Tuning a nanobody interface against a gammaproteobacterial DNA-binding protein

The target is a DNA-binding protein from Gammaproteobacteria, or possibly one domain of it: MDHLQAHQYFLNKPEATVSQPFGEGVDVYKVKGKMFATLALGKDMGGENSNIWRINLKCDPDEAQALRDIFSSVLPGYHMNKRLWNTVLLDGSIPQGEIERMIDNSYLLVVKKMPKKAQTSLLYQLH

The starting binder is a 113-residue nanobody (VHH): EVQLVESGGGVVQPGGSLRLSCVASRIIVSTHTMAWYRQTPGNQRDWLATILADGTLKYADSVKGRFTVSRDNAKNTVYLQMNSLRPEDTALYYCRDLNTLYWGQGTLVTVSS

Here is the predicted structure of the unmutated complex.
Amino acid sequence: MDHLQAHQYFLNKPEATVSQPFGEGVDVYKVKGKMFATLALGKDMGGENSNIWRINLKCDPDEAQALRDIFSSVLPGYHMNKRLWNTVLLDGSIPQGEIERMIDNSYLLVVKKMPKKAQTSLLYQLH
Amino acid sequence: EVQLVESGGGVVQPGGSLRLSCVASRIIVSTHTMAWYRQTPGNQRDWLATILADGTLKYADSVKGRFTVSRDNAKNTVYLQMNSLRPEDTALYYCRDLNTLYWGQGTLVTVSS
Repeated sequence: MDHLQAHQYFLNKPEATVSQPFGEGVDVYKVKGKMFATLALGKDMGGENSNIWRINLKCDPDEAQALRDIFSSVLPGYHMNKRLWNTVLLDGSIPQGEIERMIDNSYLLVVKKMPKKAQTSLLYQLH
Repeated sequence: EVQLVESGGGVVQPGGSLRLSCVASRIIVSTHTMAWYRQTPGNQRDWLATILADGTLKYADSVKGRFTVSRDNAKNTVYLQMNSLRPEDTALYYCRDLNTLYWGQGTLVTVSS
């Protein structure tokens, strides 16, 4: 999955919006005002992660550690709560279906904390 | 709703074996990423093993070589074969569907001499 595919996948989620609240260079994706993903080019990271597109995803804490152990391209959330967020490098090393699953889970984690009325509306559109 | 029902837990002596089962409903396990976790009282859940949707198997270092995850698509069931069990393997074992984030209720494994 490349950064253009990730961008489109985020926006295909029900009621997803994109903005740049931290300035240019970081796209932030929200549903009903709640962030579920970010997308950025790692220009200024230095070292081995320079010029690699990255996404930040919300993740269940138990799975977050497991994913970091399984995939070298899954890192603790960059500029995010490291217990609740992972950074995923879009370097081609992770199967596309696994990145899609991680995105789906990030969206669902955000939606499931909403009032039941909002959850029902969004989950219906997702199916 | 998604439902995951674990079974096969029990009491076993050190060095023994158990096979855990996780029967799923309302999902098709062969198209999902399914995982096994365990938890001891007062601790967080530990990841043990994952079968990816494509069938790739992943293991935590603590169980690699002793535990095997597998699935039976005809029975919509995921298995955890546990060999060479140790007292530190005593825990509540959970199946999880990582595509829906649903947990099973857990099955207790006790390894005691």

Residues are numbered sequentially along each chain, without an antibody numbering scheme. Every structure here, and every gain, loss or lack of change, is an estimate from computation rather than a measurement.

The site is mostly helical. One stretch of the target presents D62, E63, A66 and I70, with D60 and F71 in flanking loops, and another presents E98, R101, N105 and L109. The nanobody's framework meets the first stretch, with Y37 against D62 and W47 against A66 and I70. In CDR1, T33 hydrogen-bonds to the target's E98 and touches its R101. In CDR2, L52 rests on E98 and K58 on I70.

In CDR3, R96 forms a salt bridge with the target's D60, and N99 lies against R101. The binder's L98 touches E63 and R101 and hydrogen-bonds to N105 through its backbone, while its L101 meets N105 and L109. Each step makes substitutions in the baseline, the best design so far, and is compared with it.

The first step, L98→I/L101→Y, is predicted to be harmful. The variant has no reliably modelled binding position, so its new contacts are unknown. Isoleucine moves a branch close to the backbone where the binder hydrogen-bonds to the target's N105, and tyrosine adds bulk near N105 and L109. This step alone cannot separate the two effects, and neither substitution is kept.

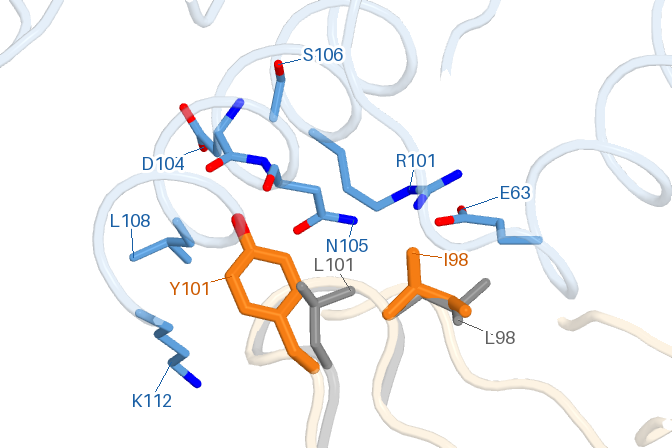
The binder's L98→I/L101→Y near target residues E63, R101 and N105, with old side chains in gray, new ones in orange and the target's residues in blue. Only one of the repeated predictions is pictured each time, with dashes for its possible hydrogen bonds; the text follows the consensus of the predictions, so the two can differ.

In CDR2, K58→L is predicted to be harmless, with no real gain. Lysine lies against the target's I70, whereas leucine meets F71 and the whole nanobody shifts. The binder's T50 picks up I70, and L52 and D54 reach P95, but T33 loses its packing with R101, W47 leaves A66, and L52 leaves E98. The gains and losses seem to cancel, and the baseline keeps its lysine.

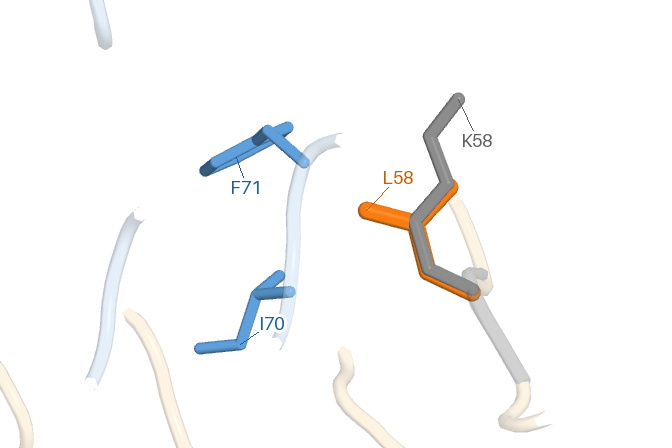
K58→L beside the target's I70 and F71.

Reversing the charge at the same position, K58→E, is predicted to be harmful. The contact with the target's I70 gives way to an uncertain placement of the whole binder. A carboxylate is probably a poor neighbor for the nonpolar I70 and F71, particularly on a surface already rich in acidic residues. Lysine stays.

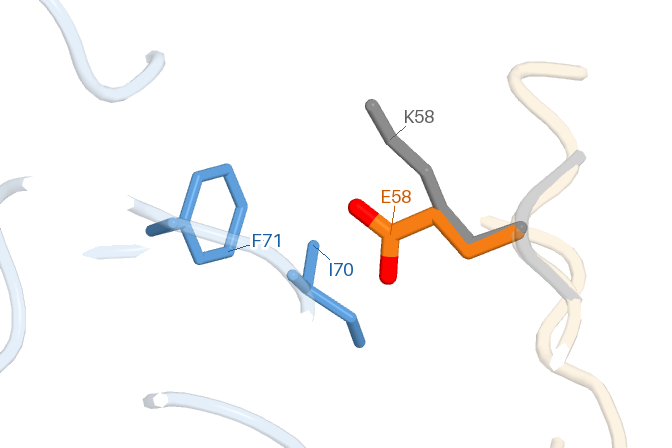
K58→E with target residues I70 and F71.

For L98→Y in CDR3, the prediction is a harmful effect. The leucine sits between the target's E63 and R101 with its backbone bonded to N105, and the tyrosine variant yields no dependable model of the complex. A large, rigid ring may not fit that space without displacing the backbone, so the substitution is dropped.

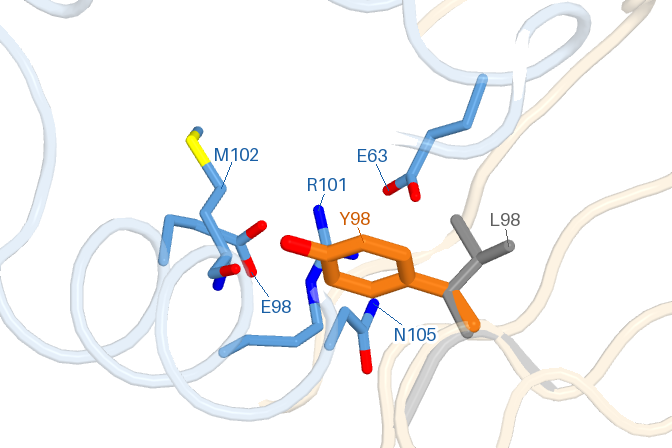
L98→Y among the target's E63, E98, R101 and N105.

The next step, T33→Y/L52→N, is predicted to be harmful. Both original residues touch the target's E98, threonine through a hydrogen bond and leucine through packing, and with both replaced the binder has no clear position. Tyrosine could crowd the helix, or asparagine could provide too little nonpolar surface. The pair does not show which matters, and the baseline is unchanged.

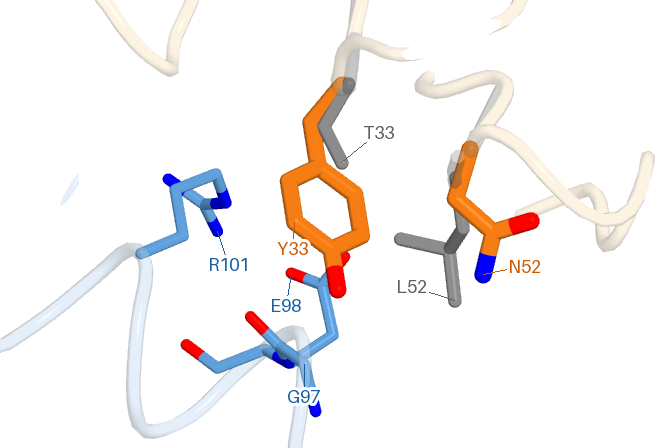
T33→Y/L52→N near target residues G97, E98 and R101.

Taken alone, L52→Y is predicted to be harmful. Leucine rests against the target's E98, while the tyrosine variant cannot be placed with any certainty. Since nothing else changes, the loss belongs to this substitution, and it suggests that the space beside E98 suits a compact aliphatic side chain better than a long aromatic one. L52 remains.

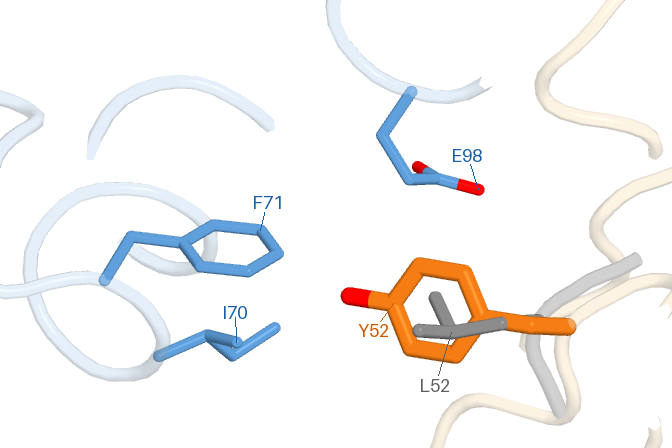
L52→Y with the target's I70, F71 and E98.

Back in CDR3, L101→V is predicted to be harmful. The leucine reaches the target's N105 and L109, and no convincing arrangement emerges with valine. The two side chains are both nonpolar, but valine is a carbon shorter and may fail to span the gap to the helix. It is not adopted.

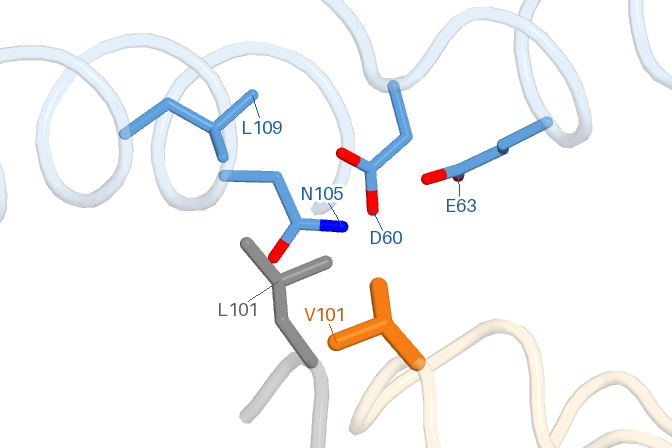
The binder's L101→V facing target residues D60, E63, N105 and L109.

The pair L52→W/R96→D comes out as harmful in the prediction, and its interface cannot be resolved. Tryptophan brings a still larger ring to the position beside the target's E98. Aspartate removes the salt bridge to the target's D60 and puts a like charge in its place. Either could explain the result, so this is no clean test of the salt bridge. Both are discarded.

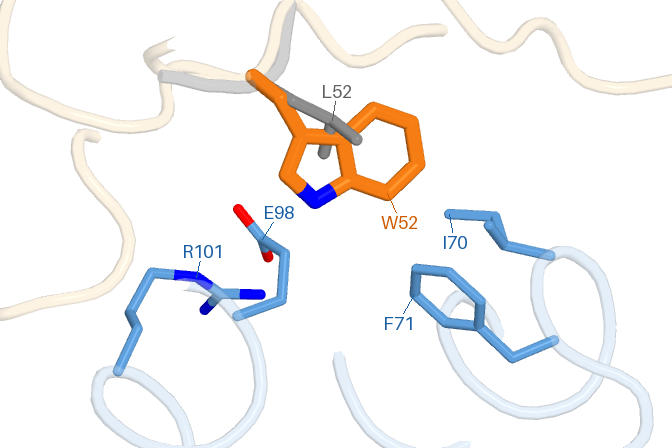
L52→W near the target's I70, F71, E98 and R101.

L101→N is predicted to be harmful. Leucine's contacts with the target's N105 and L109 are replaced by no well-defined interface. Asparagine could in principle hydrogen-bond to N105, but it is short and offers little to the nonpolar L109. Together with valine, it suggests that this position needs reach and packing surface, and the leucine stays.

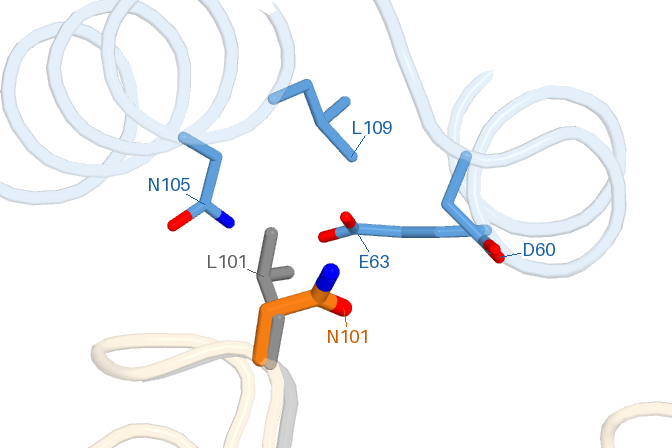
The binder's L101→N with target residues D60, E63, N105 and L109.

On its own, L101→Y is predicted to be very helpful. Tyrosine retains leucine's contacts with the target's N105 and L109, extends to D60 and E63, and hydrogen-bonds to E63 and N105. Elsewhere, the binder's Y37 gains a hydrogen bond to the backbone of D62, while its L98 stops packing against R101. A broad ring with a polar tip appears well suited to joining the two stretches of the site.

This variant becomes the baseline. It also clarifies the first step, which differs from it only by L98→I: the isoleucine is what spoils that pair, and it masks a valuable substitution.

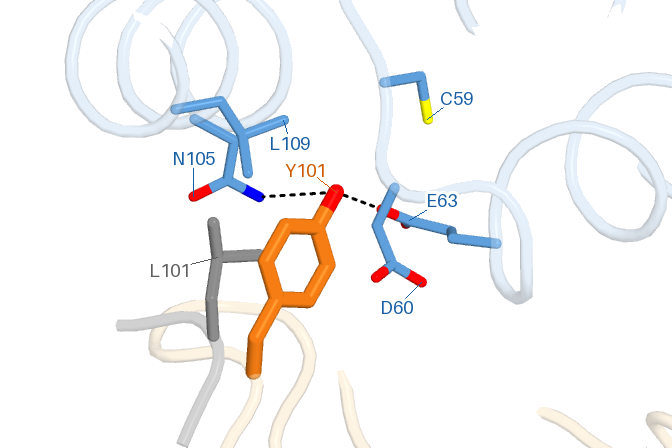
The binder's L101→Y among the target's C59, D60, E63, N105 and L109.

With Y101 in place, K58→Y is predicted to be helpful. Lysine touches only the target's I70, whereas tyrosine covers both I70 and F71. An aromatic face probably matches this nonpolar patch better than a flexible, charged chain. Nonpolar character alone seems insufficient, given that leucine brought no gain on the earlier baseline. Y58 is carried forward.

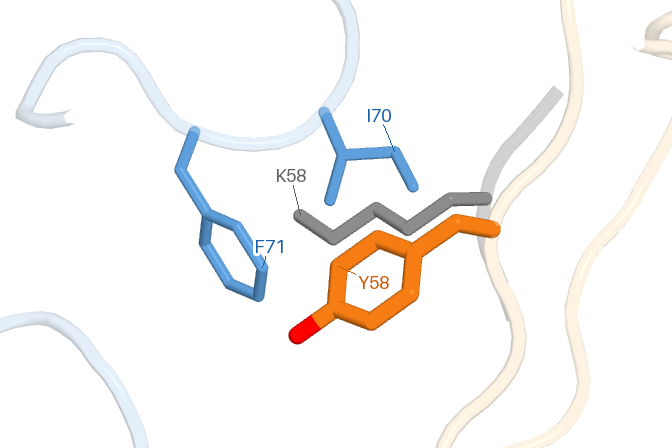
K58→Y beside target residues I70 and F71.

Changing that residue again, Y58→R, is predicted to be harmful. Arginine keeps the contact with the target's I70 but loses F71, much like the original lysine. The complex is still well defined, yet a positive charge apparently cannot make up for the ring, even on this largely acidic site. The baseline retains tyrosine.

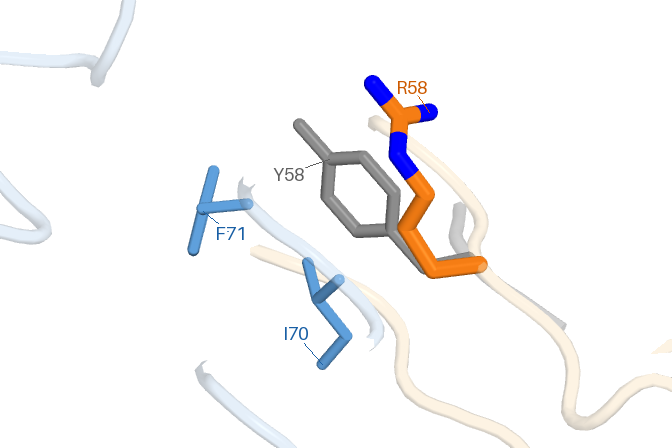
Y58→R with the target's I70 and F71.

A small change in CDR2, T56→S, is predicted to be helpful. Neither threonine nor serine makes a lasting contact with the target, so the contacts do not explain the gain. Losing a methyl group might let the loop settle differently, though that is only a guess. S56 joins the baseline.

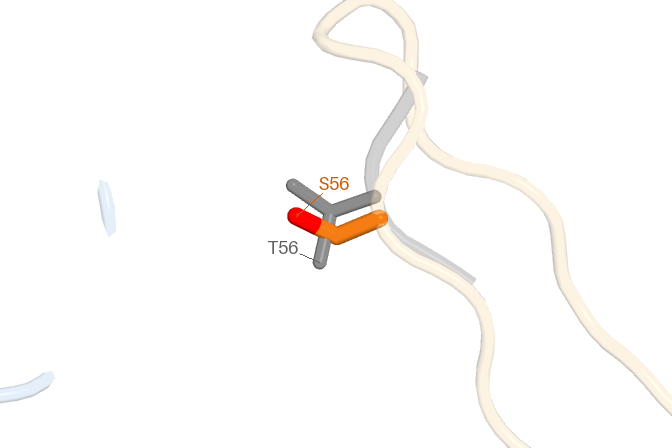
T56→S, with no target residue close enough to be drawn.

The combination L52→F/Y101→N is predicted to be very harmful, and the model no longer settles on a binding position. It removes the tyrosine that touches the target's D60, E63, N105 and L109, along with that residue's hydrogen bonds, and puts a ring beside E98. Asparagine at binder position 101 and an aromatic at 52 have each fared poorly alone, so both may contribute. Neither is retained.

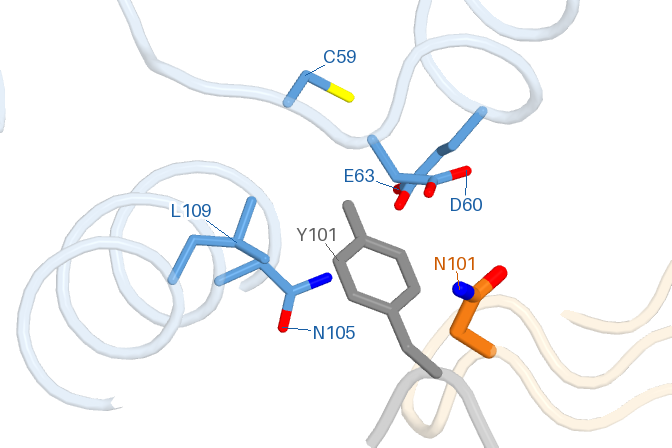
The binder's Y101→N near target residues C59, D60, E63, N105 and L109.

The prediction for L98→D is very harmful. In this baseline, the leucine lies against the target's E63, and its backbone hydrogen-bonds to R101 and N105. No trustworthy complex is found with aspartate, which probably repels E63 despite the nearby arginine. Isoleucine and tyrosine are unfavorable here too, suggesting that shape matters as well as charge. L98 stays.

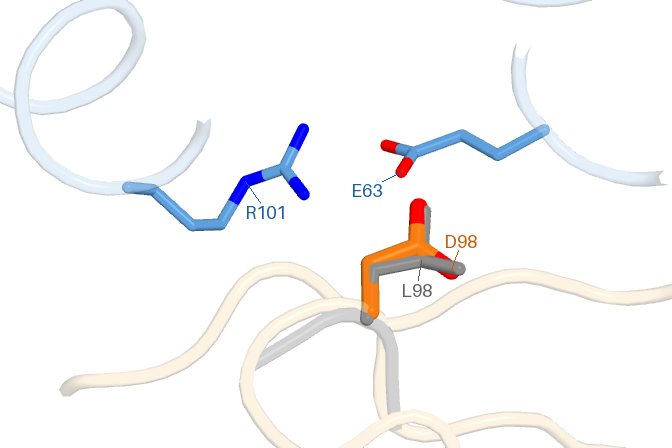
The binder's L98→D beside the target's E63 and R101.

In CDR2, T50→Q/L52→I is predicted to be harmless but brings no improvement. Glutamine touches the target's I70, as threonine does in the baseline. Isoleucine preserves leucine's contact with E98 and adds P95. Position 52 can therefore take another aliphatic residue of the same size, at least in this pairing, but an added contact need not mean a better design. The baseline stands.

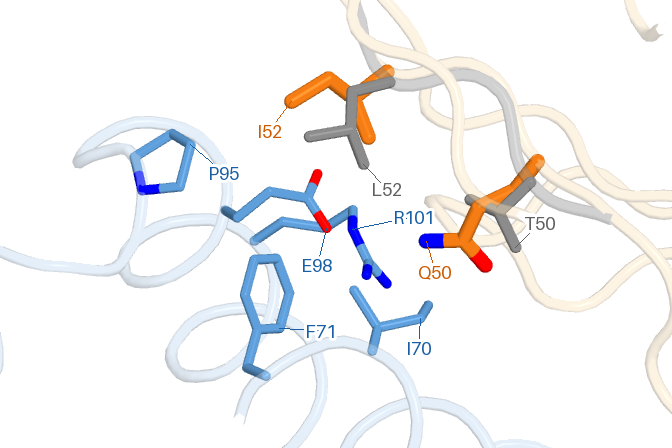
T50→Q/L52→I with target residues I70, F71, P95, E98 and R101.

T50→V/Y58→F is predicted to be helpful. Each substitution removes a hydroxyl while largely preserving shape, and both positions touch the target's I70 before and after. Tyrosine's earlier contact with F71 is already absent in this baseline model. Elsewhere, the binder's W47 gains packing and a hydrogen bond with D69, and its Y101 gains a hydrogen bond to the backbone of D60. A less polar cover for I70 may seat the nanobody better, although neither substitution can be credited separately. Both enter the baseline.

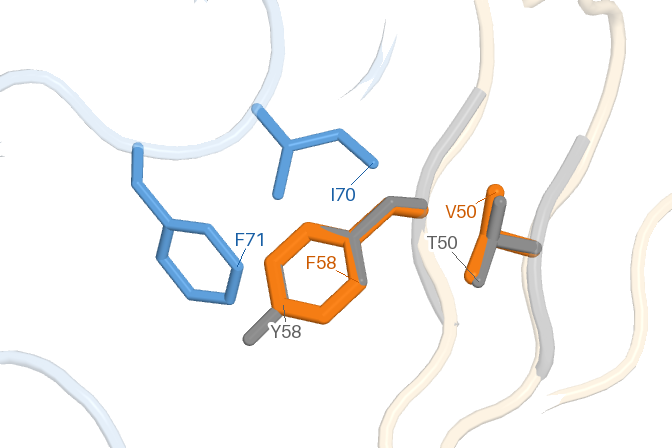
T50→V/Y58→F beside the target's I70 and F71.

In CDR3, N99→R is predicted to be very harmful. Asparagine lies against the target's R101, and the arginine variant leaves the binder's placement in doubt. The likely cause is a long, positively charged side chain pressed toward another one. The site's many acidic residues seem to matter less than the immediate neighbor. N99 is kept.

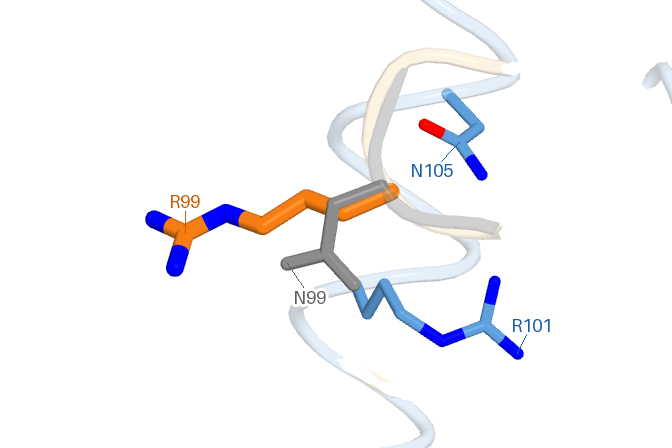
N99→R near target residues R101 and N105.

In CDR1, T33→D is predicted to be very harmful. Threonine now touches and hydrogen-bonds to both E98 and R101 of the target, and no credible pose emerges with aspartate. A hydroxyl can donate and accept hydrogen bonds, which suits oppositely charged neighbors. Aspartate might attract R101, but it would repel E98 and cannot normally donate to it. Threonine remains.

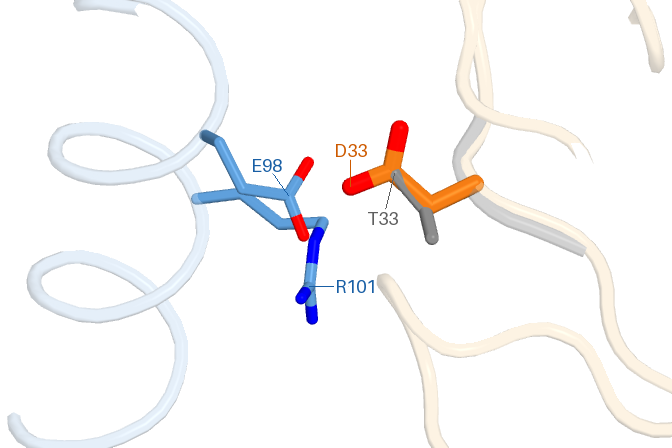
T33→D with the target's E98 and R101.

The best design is thus the baseline reached with T50→V/Y58→F. Relative to the start it carries T50→V/T56→S/K58→F/L101→Y, and it is predicted to be far better, with a confidently modelled interface in which the framework residue W103 also touches the target's D62.

Its sequence is: EVQLVESGGGVVQPGGSLRLSCVASRIIVSTHTMAWYRQTPGNQRDWLAVILADGSLFYADSVKGRFTVSRDNAKNTVYLQMNSLRPEDTALYYCRDLNTYYWGQGTLVTVSS

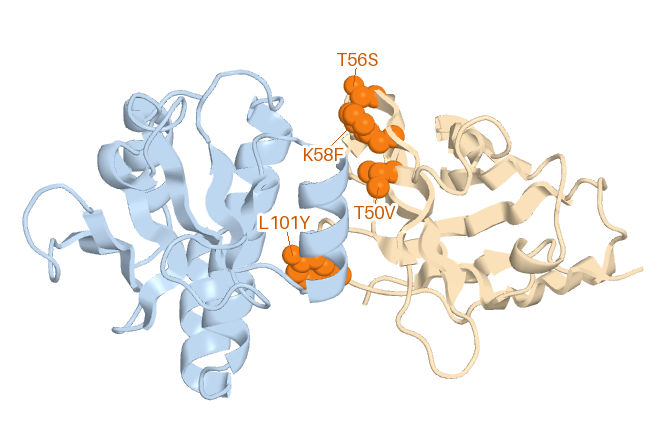
The whole final complex, with the target in pale blue, the binder in pale orange and the side chains that differ from the start as orange spheres.

For this target, the predictions favor a tyrosine at binder position 101, long enough to span the target's D60, E63, N105 and L109 and able to hydrogen-bond there. They favor an aromatic residue at 58 over the target's I70, with phenylalanine and a valine at 50 the best pairing tried. Serine at 56 is also preferred, for reasons the contacts leave open.

Around these, the predictions favor keeping the binder's T33 as a small, neutral hydrogen-bonding partner for E98 and R101, a leucine-sized aliphatic residue at 52, leucine at 98 with its backbone bonds intact, and an uncharged asparagine at 99. The R96 salt bridge to D60 and the framework contacts of Y37 and W47 persist in the best model, though none is tested alone.

The choices to avoid, by these predictions, are short side chains at binder position 101, aromatic rings at 52, isoleucine or tyrosine at 98, charged residues at 58, and any charge that faces its own kind, such as aspartate at 33 or 98 or arginine at 99.